# Designing a minibinder against a lamprey variable lymphocyte receptor

A tryptophan, with its broad indole ring, sat among the aromatic and polar side chains on the strands of this binding site. The target was a variable lymphocyte receptor B cassette from the sea lamprey, Petromyzon marinus, and the binder was a 93-residue miniprotein.

Target sequence: SCSVFYGFQRTNCEAKGLSSVPSEIPDNTQWLNLNSNRMESLPEGVFDRVVPHSLALYDNQLSALPAGVFDRLINLKELYFSNNQLTSLPAGCFDKLTKLMTLHLSSKQLTDLPEGGFDRLVNLQHLGLCCMKLTELPSGAFDKLTRLKQLGLDQN

Starting binder sequence: MLPNLSREEVKKLLKELAETMSREEIEEYMAKNGYEVLIDVIFLDELKDGRRSYLVRVSVLNKNTGEKFIVEKYIIAKNQKEAFKKAMEEIVQ

Backbone model:
Amino acid sequence: SCSVFYGFQRTNCEAKGLSSVPSEIPDNTQWLNLNSNRMESLPEGVFDRVVPHSLALYDNQLSALPAGVFDRLINLKELYFSNNQLTSLPAGCFDKLTKLMTLHLSSKQLTDLPEGGFDRLVNLQHLGLCCMKLTELPSGAFDKLTRLKQLGLDQN
Amino acid sequence: MLPNLSREEVKKLLKELAETMSREEIEEYMAKNGYEVLIDVIFLDELKDGRRSYLVRVSVLNKNTGEKFIVEKYIIAKNQKEAFKKAMEEIVQ
Repeated sequence: SCSVFYGFQRTNCEAKGLSSVPSEIPDNTQWLNLNSNRMESLPEGVFDRVVPHSLALYDNQLSALPAGVFDRLINLKELYFSNNQLTSLPAGCFDKLTKLMTLHLSSKQLTDLPEGGFDRLVNLQHLGLCCMKLTELPSGAFDKLTRLKQLGLDQN
Repeated sequence: MLPNLSREEVKKLLKELAETMSREEIEEYMAKNGYEVLIDVIFLDELKDGRRSYLVRVSVLNKNTGEKFIVEKYIIAKNQKEAFKKAMEEIVQ
């Protein structure tokens, strides 16, 4: 079962062998750790009830993201989902995350980025982007990221 | 029960505890002594030489006073355990 830390509103489901997101996550969770599990997909609407400002999904087996999966996370500041098996990103999947400060993603199967995919992330300070070995970055992909402090492009 | 330590005193204590304790043991010890401490070792990326980039985040709440602070360290290490050790050694810097 997940550990709950009420002083920081943190729910830790790290490394629990989960194949799906648990239903018992407290509604007021602000830091949600689902990393290091066995999830292959996320259901549509999975983040409708719990809308954290920090979400960790890294080290799973996600092969795709549902359209609009992050759209209700309008206060999300940190999103970590590196080391999954994504082959593509839905168009506009980050468009509602205008408060996002940190984004780390990678997938060795991901061959391109959507045009304008980062344009709305105007508060982004840290971007970890890797594993685009077979494609070029879109022209002007980072032009709107005027607050960017760190850009990681390793293995691209 | 520990007294109400300053931010720097807490960081020094955490560094000392990390010499012999796991992150779970530290969190348990501090909780018994009036502090909620969360030590997250967040994987960011894998580097071309096989090492990993981590963010180690230490979040501290003094349950008696309500004071809290967060310390973050970006660490390159081979694994989570090594990243934790490096971050705790650096916590007072």

All structures and binding outcomes described here were computed, not measured.

The tryptophan, target W31, met the binder's second and third strands, while the binder's first strand ran across the site from target F5 to target Q155. Each step made two substitutions in the incumbent, the best binder so far, which was initially the starting design.

## Step 1: L38->V and S59->E

Binder L38, on the first strand, rested against target F5, F8 and R10, and S59, on the second, against target F8 and W31. Predicted affinity was essentially unchanged, and the incumbent stayed. V38 kept the same partners, while E59 added a salt bridge to target R10. Lost contact between binder I70 and target W31 may have offset that gain.

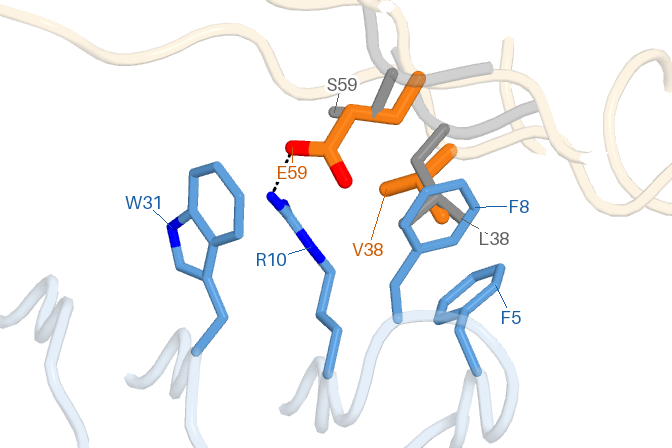
L38->V and S59->E near target F5, F8, R10 and W31, with old side chains in gray, new ones in orange and target residues in blue. These views use one predicted model apiece and draw its polar contacts as dashes; only those that persist from model to model count as bonds in the text.

## Step 2: I42->W and R57->M

Binder I42 lay against target Y58 and Y80, while R57 leaned on target W31 and formed a salt bridge with target E78. Predicted affinity fell sharply. The variant could not be placed reliably on the target, so its contacts were unknown. Crowding by the indole and loss of the charge pair were both plausible causes.

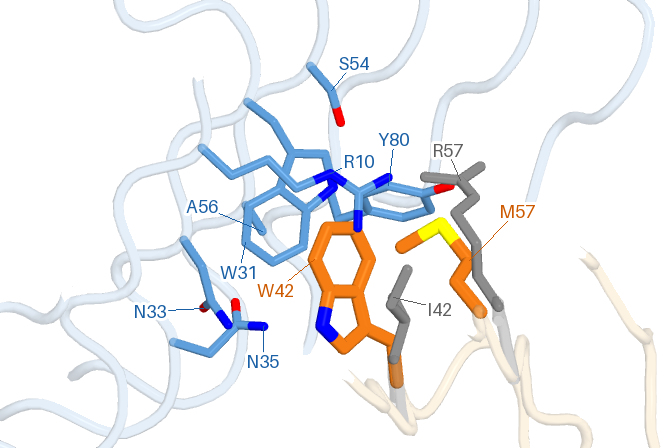
I42->W and R57->M with target R10, W31, N33 and Y80.

## Step 3: E46->K and K68->Y

Binder E46, on the first strand, grazed target Q155, and K68, on the third, lay against target F8. Predicted binding was weaker. K46 only brushed target C130, C131 and Q155, Y68 hardly reached target F8, and binder S59 left target W31. Looser packing around these aromatic residues may have contributed.

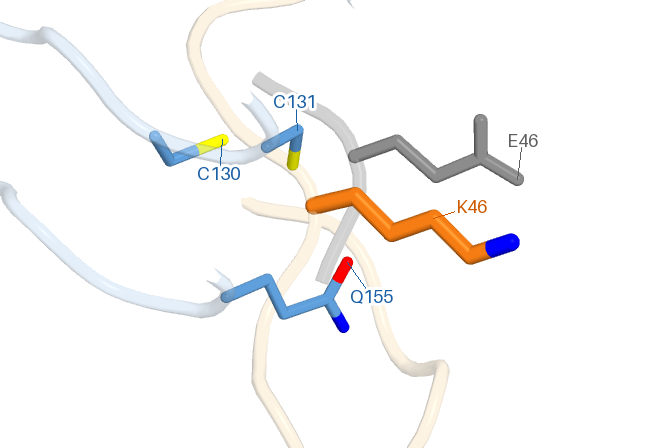
E46->K beside target C130, C131 and Q155.

## Step 4: F43->T and Y74->N

Binder F43 covered target Y58, S82 and N83, whereas Y74, on the third strand, skimmed target H126. Predicted affinity decreased. T43 retained target Y58 and made a backbone hydrogen bond to target N35, but left S82 and N83, and N74 had no lasting partner. Replacing two rings with small polar groups probably sacrificed useful surface.

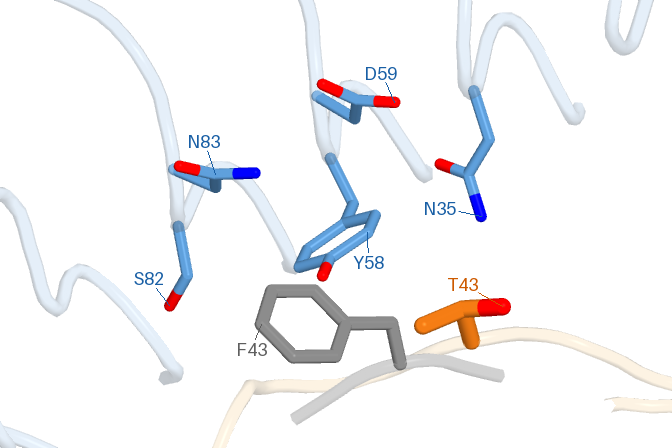
F43->T near target N35, Y58, S82 and N83.

## Step 5: E46->I and K68->E

Binder E46 lay just within reach of target Q155, and K68 rested on target F8. The pair was predicted to be severely damaging. I46 met target C131, but the binder shifted, E68 scarcely touched target F8, and binder L38 lost that ring. As in step 3, replacing K68 coincided with poorer packing on target F8, although position 46 had changed both times.

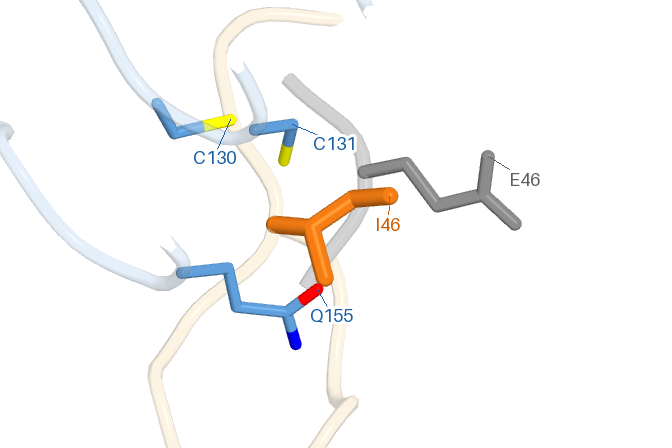
E46->I with target C130, C131 and Q155.

## Step 6: D45->P and Q80->M

Binder D45, on the first strand, hydrogen-bonded to target H104, and Q80, on the third helix, to target E14. Predicted binding was much weaker. P45 lay against target H104 and G128, M80 grazed target Y58, and both hydrogen bonds disappeared. Binder F43 also lost target S82 and N83, and binder L44 lost its backbone bond to S82. Proline, with its constrained backbone and missing amide hydrogen, may have distorted the strand.

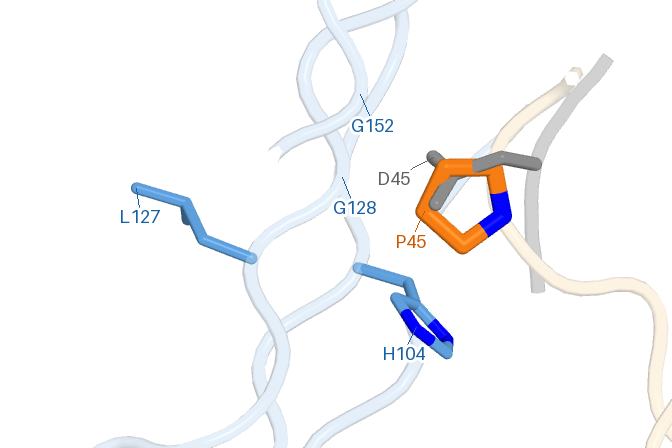
D45->P near target H104, L127, G128 and G152, with the old binder overlaid on the new pose.

## Step 7: D45->P and I70->V

The proline again replaced the binder's hydrogen-bonding partner for target H104, while valine shortened I70, which contacted target W31 from the third strand. Predicted affinity fell steeply, and no dependable binding arrangement emerged. Proline was the feature shared with step 6 and hence the likelier cause, though it was not tested alone.

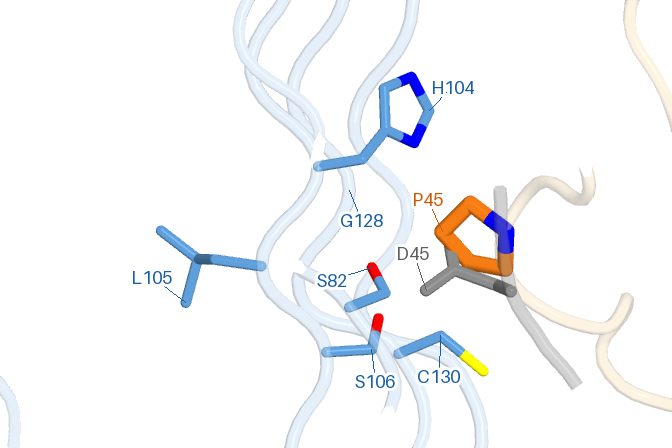
D45->P among target S82, H104, S106 and G128.

## Step 8: E36->D and F43->L

Binder E36 touched target F5 and hydrogen-bonded to the backbone of target G7, while F43 spanned target Y58, S82 and N83. These substitutions were predicted to be tolerated, without displacing the incumbent. D36 kept only target F5, and L43 only target Y58. The lost contacts thus seemed dispensable here, and leucine may have preserved enough nonpolar bulk against the tyrosine.

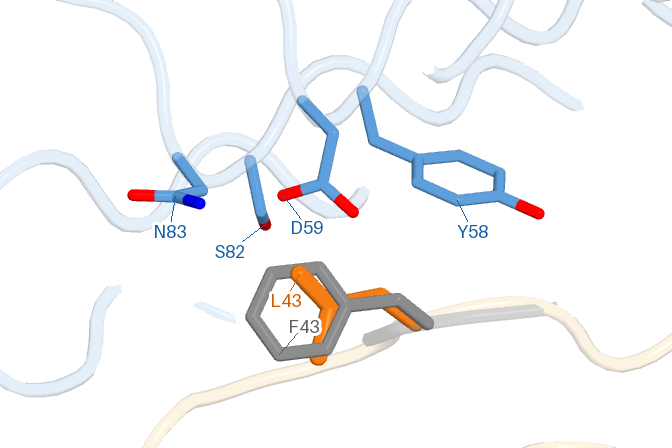
F43->L beside target Y58, D59, S82 and N83.

## Step 9: L44->Y and E46->L

Binder L44 nestled against target Y80 and H104, with its backbone bonded to target S82, and E46 brushed target Q155. Predicted affinity decreased greatly. Y44 left Y80 and hydrogen-bonded to target H126 and Q150, and its backbone bond moved to target H104. L46 met target C130 and C131, but binder D45 lost its bond to target H104. The longer tyrosine may have pulled the strand out of position.

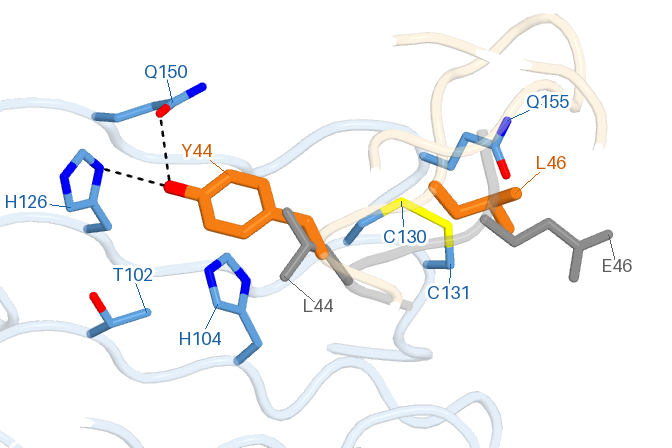
L44->Y and E46->L with target H104, H126, C130, C131 and Q150.

## Step 10: I42->L and V60->P

Binder I42 bridged target Y58 and Y80, and V60, on the second strand, was marginally in contact with target F8. Predicted affinity fell. L42 held only target Y80, P60 remained peripheral, and neighbouring S59 lost target W31. A new salt bridge from binder R52 to target D59 evidently did not compensate. Either the altered branching or a proline within a strand could have been responsible.

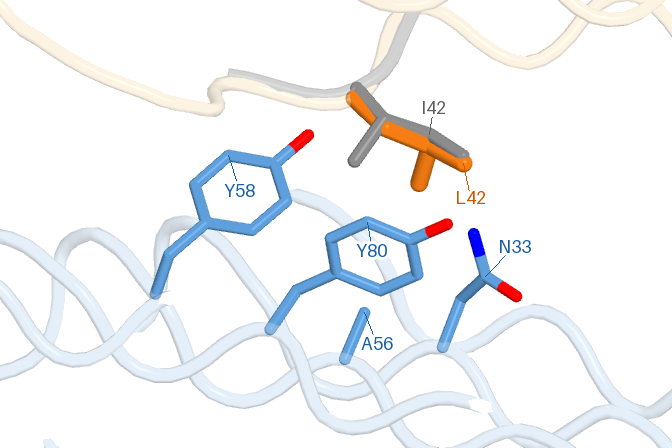
I42->L near target N33, A56, Y58 and Y80.

## Step 11: K48->M and Y74->F

Binder K48, in a loop, lightly touched target Q155, as Y74 did target H126. Predicted binding was about as strong as before, so the incumbent remained. M48 settled against target Q155, and F74 made no persistent contact. Neither the lysine's charge nor the tyrosine's hydroxyl appeared essential.

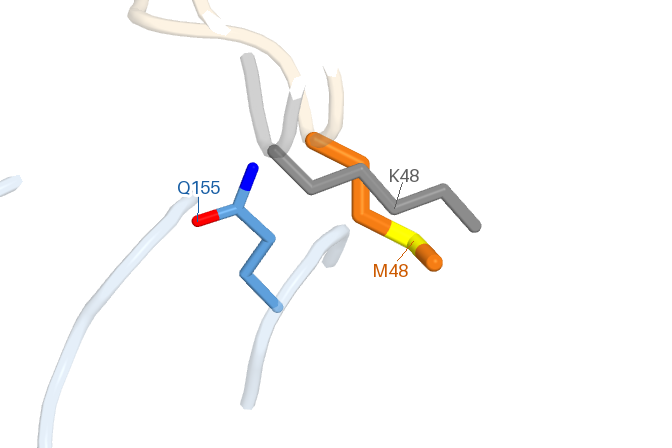
K48->M beside target Q155.

## Step 12: L38->A and A87->F

Binder L38 contacted target F5, F8 and R10, whereas A87, on the third helix, had no regular target partner. Predicted affinity rose, and this variant became the incumbent. A38 kept target F5 and R10, and F87 stayed clear of the target. Binder L61 loosened its contact with target F8, and binder E72 no longer lay near the like-charged target E78. Reduced repulsion or altered packing within the binder might have helped, but the contacts did not establish which substitution mattered.

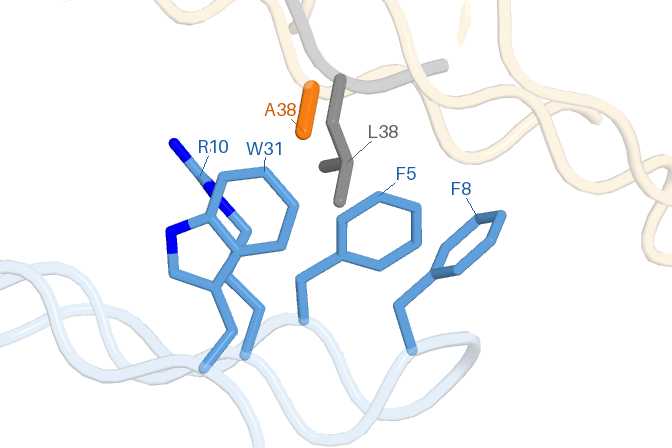
L38->A with target F5, F8, R10 and W31.

## Step 13: E36->Y and L44->Y

In the new incumbent, E36 still engaged target F5 and G7, and L44 engaged target Y80, S82 and H104. Predicted binding was far weaker. Y36 had no stable target contact, and Y44 again left Y80 for target H126 and Q150. Binder D45 lost its bond to target H104 and another that the incumbent made to target S106. The resemblance to step 9 suggested that tyrosine at 44 disrupted its neighbour's hydrogen bonding.

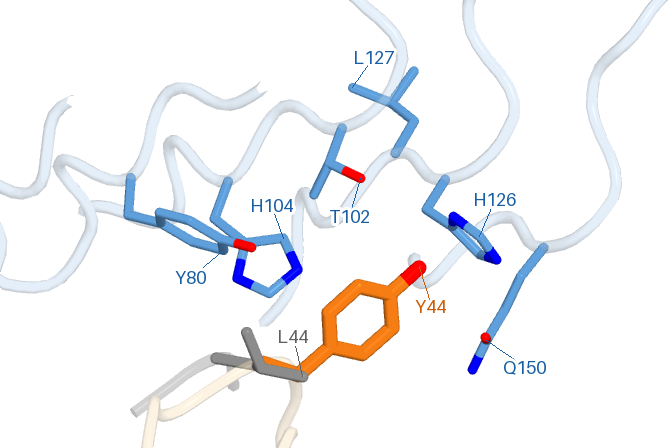
L44->Y among target Y80, H104, H126 and Q150.

## Step 14: E46->W and L61->F

Binder E46 now formed a salt bridge with target K108, while L61, on the second strand, skimmed target G7 and F8. The pair was predicted to be advantageous and was carried forward in a new incumbent. W46 spread across target N83, S106, K108, C130 and C131, and F61 lay firmly against target G7 and F8. The indole covered a wider patch than lysine, isoleucine or leucine had, perhaps outweighing the lost salt bridge, although F61 could equally have contributed.

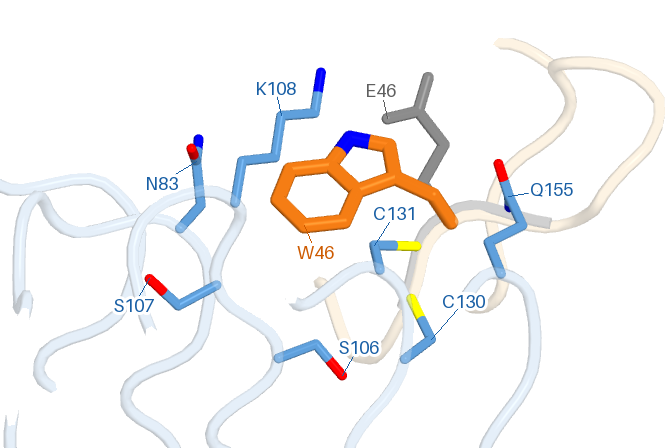
E46->W with target N83, S106, K108, C130 and C131.

## Step 15: D45->E and L55->G

Binder D45 hydrogen-bonded to target H104 and S106, and L55, on the second strand, grazed target Y80. Predicted affinity decreased. E45 retained both bonds and added packing against target H104, G128 and C130, while G55 lost touch with the target. These contacts did not explain the decline, but glycine often destabilizes strands and may have done so here.

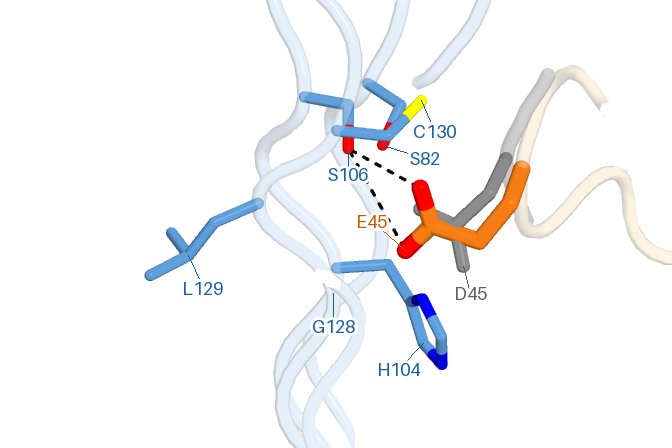
D45->E near target H104, S106, G128 and C130.

## Step 16: A38->Y and L55->N

Binder A38 touched target F5 and R10, and L55 lay at the fringe of target Y80. Predicted affinity held steady, and the incumbent was retained. Y38 kept both partners and added hydrogen bonds to target N12, E14 and N33, while N55 stayed marginal. Binder S59 exchanged target W31 for a hydrogen bond to target R10. The new polar contacts may have repaid little more than the cost of displacing water.

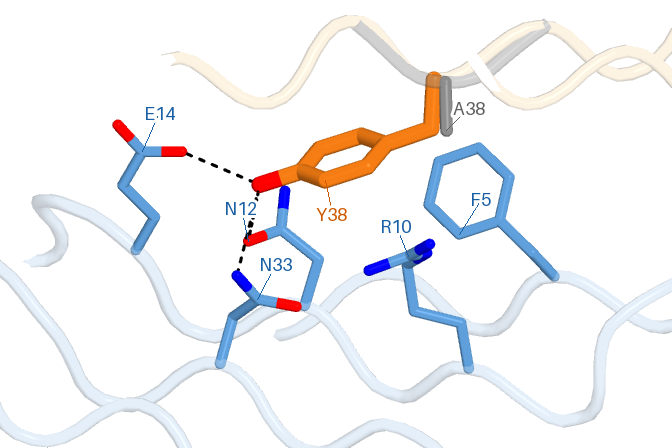
A38->Y with target F5, R10, N12, E14 and N33.

## Step 17: L55->S and Y74->E

Binder L55 brushed target Y80, and Y74 by now rested against target H126. Predicted binding was weaker. S55 had no consistent contact, E74 just reached target Q150, and binder L47 lost its backbone bond to target Q155. Both polar replacements of Y74 had accompanied declines, whereas phenylalanine had not, hinting that a ring was useful, perhaps within the binder's own fold.

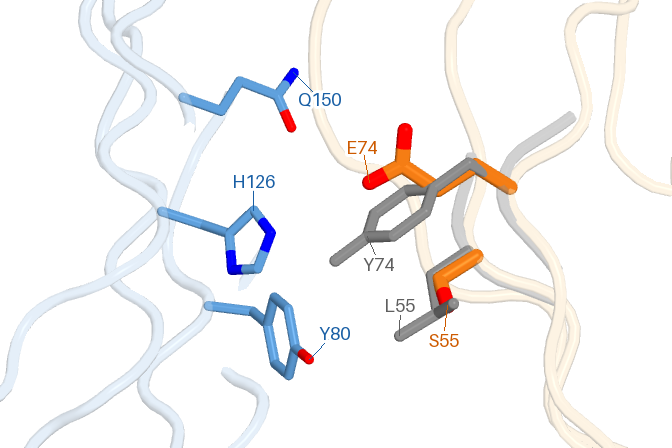
Y74->E and L55->S near target Y80, H126 and Q150.

## Step 18: A38->V and D45->P

Binder A38 sat against target F5 and R10, while D45 bonded to target H104 and S106. Predicted affinity fell markedly. V38 kept its partners, but P45 merely lay against target H104 and C130. Along the strand, binder V41 and F43 lost target Y58, and binder D40 lost a hydrogen bond to target N33. Valine at 38 had been tolerated in step 1, so suspicion again fell on proline.

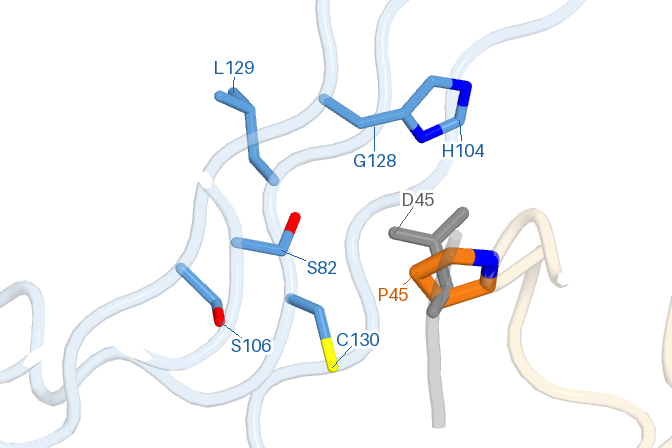
D45->P with target H104, S106, G128 and C130.

## The resulting design

The best design came from step 14 and carried L38->A, E46->W, L61->F and A87->F. Its interface was modelled with confidence, and its predicted binding was much stronger than that of the starting design.

Final binder sequence: MLPNLSREEVKKLLKELAETMSREEIEEYMAKNGYEVAIDVIFLDWLKDGRRSYLVRVSVFNKNTGEKFIVEKYIIAKNQKEAFKKFMEEIVQ

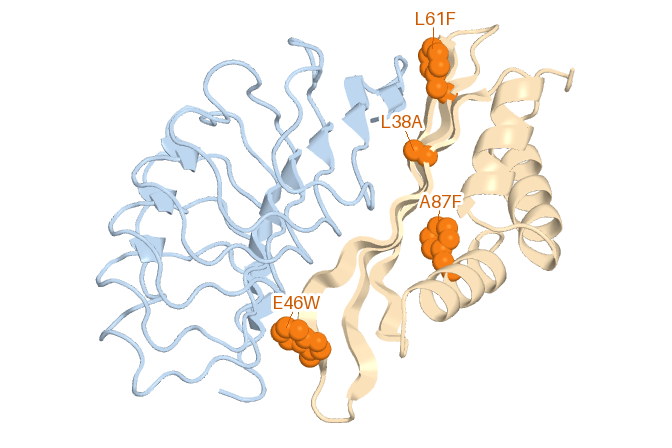
The whole final complex, with the target in pale blue, the binder in pale orange and side chains that differ from the start as orange spheres.

## What the predictions favored

Because substitutions came in pairs, these preferences were inferences. The predictions favored an undistorted first strand, with backbone hydrogen bonds from binder V41, L44 and L47 to target Y58, S82 and Q155. Along it, they favored isoleucine at 42 against target Y58 and Y80, phenylalanine or leucine at 43, leucine at 44 against target Y80 and H104, and aspartate at 45 bonded to target H104 and S106.

Aromatic side chains at binder positions 46 and 61 were favored together, covering the patch around target C130 and the loop at target F8. Position 38 accepted small or large residues, with alanine, introduced alongside F87, in the best design. That design also kept an acid at 36, lysine at 68, a ring at 74, and salt bridges from binder R23, D40 and R57 to target E14, R10 and E78, with R57, S59 and I70 covering target W31.

The predictions argued most consistently against proline at 45 and tyrosine at 44, and more tentatively against replacing K68, putting smaller polar residues at 74, or combining I42->W with R57->M. They did not reward new contacts that came at the expense of the first strand's existing hydrogen bonds.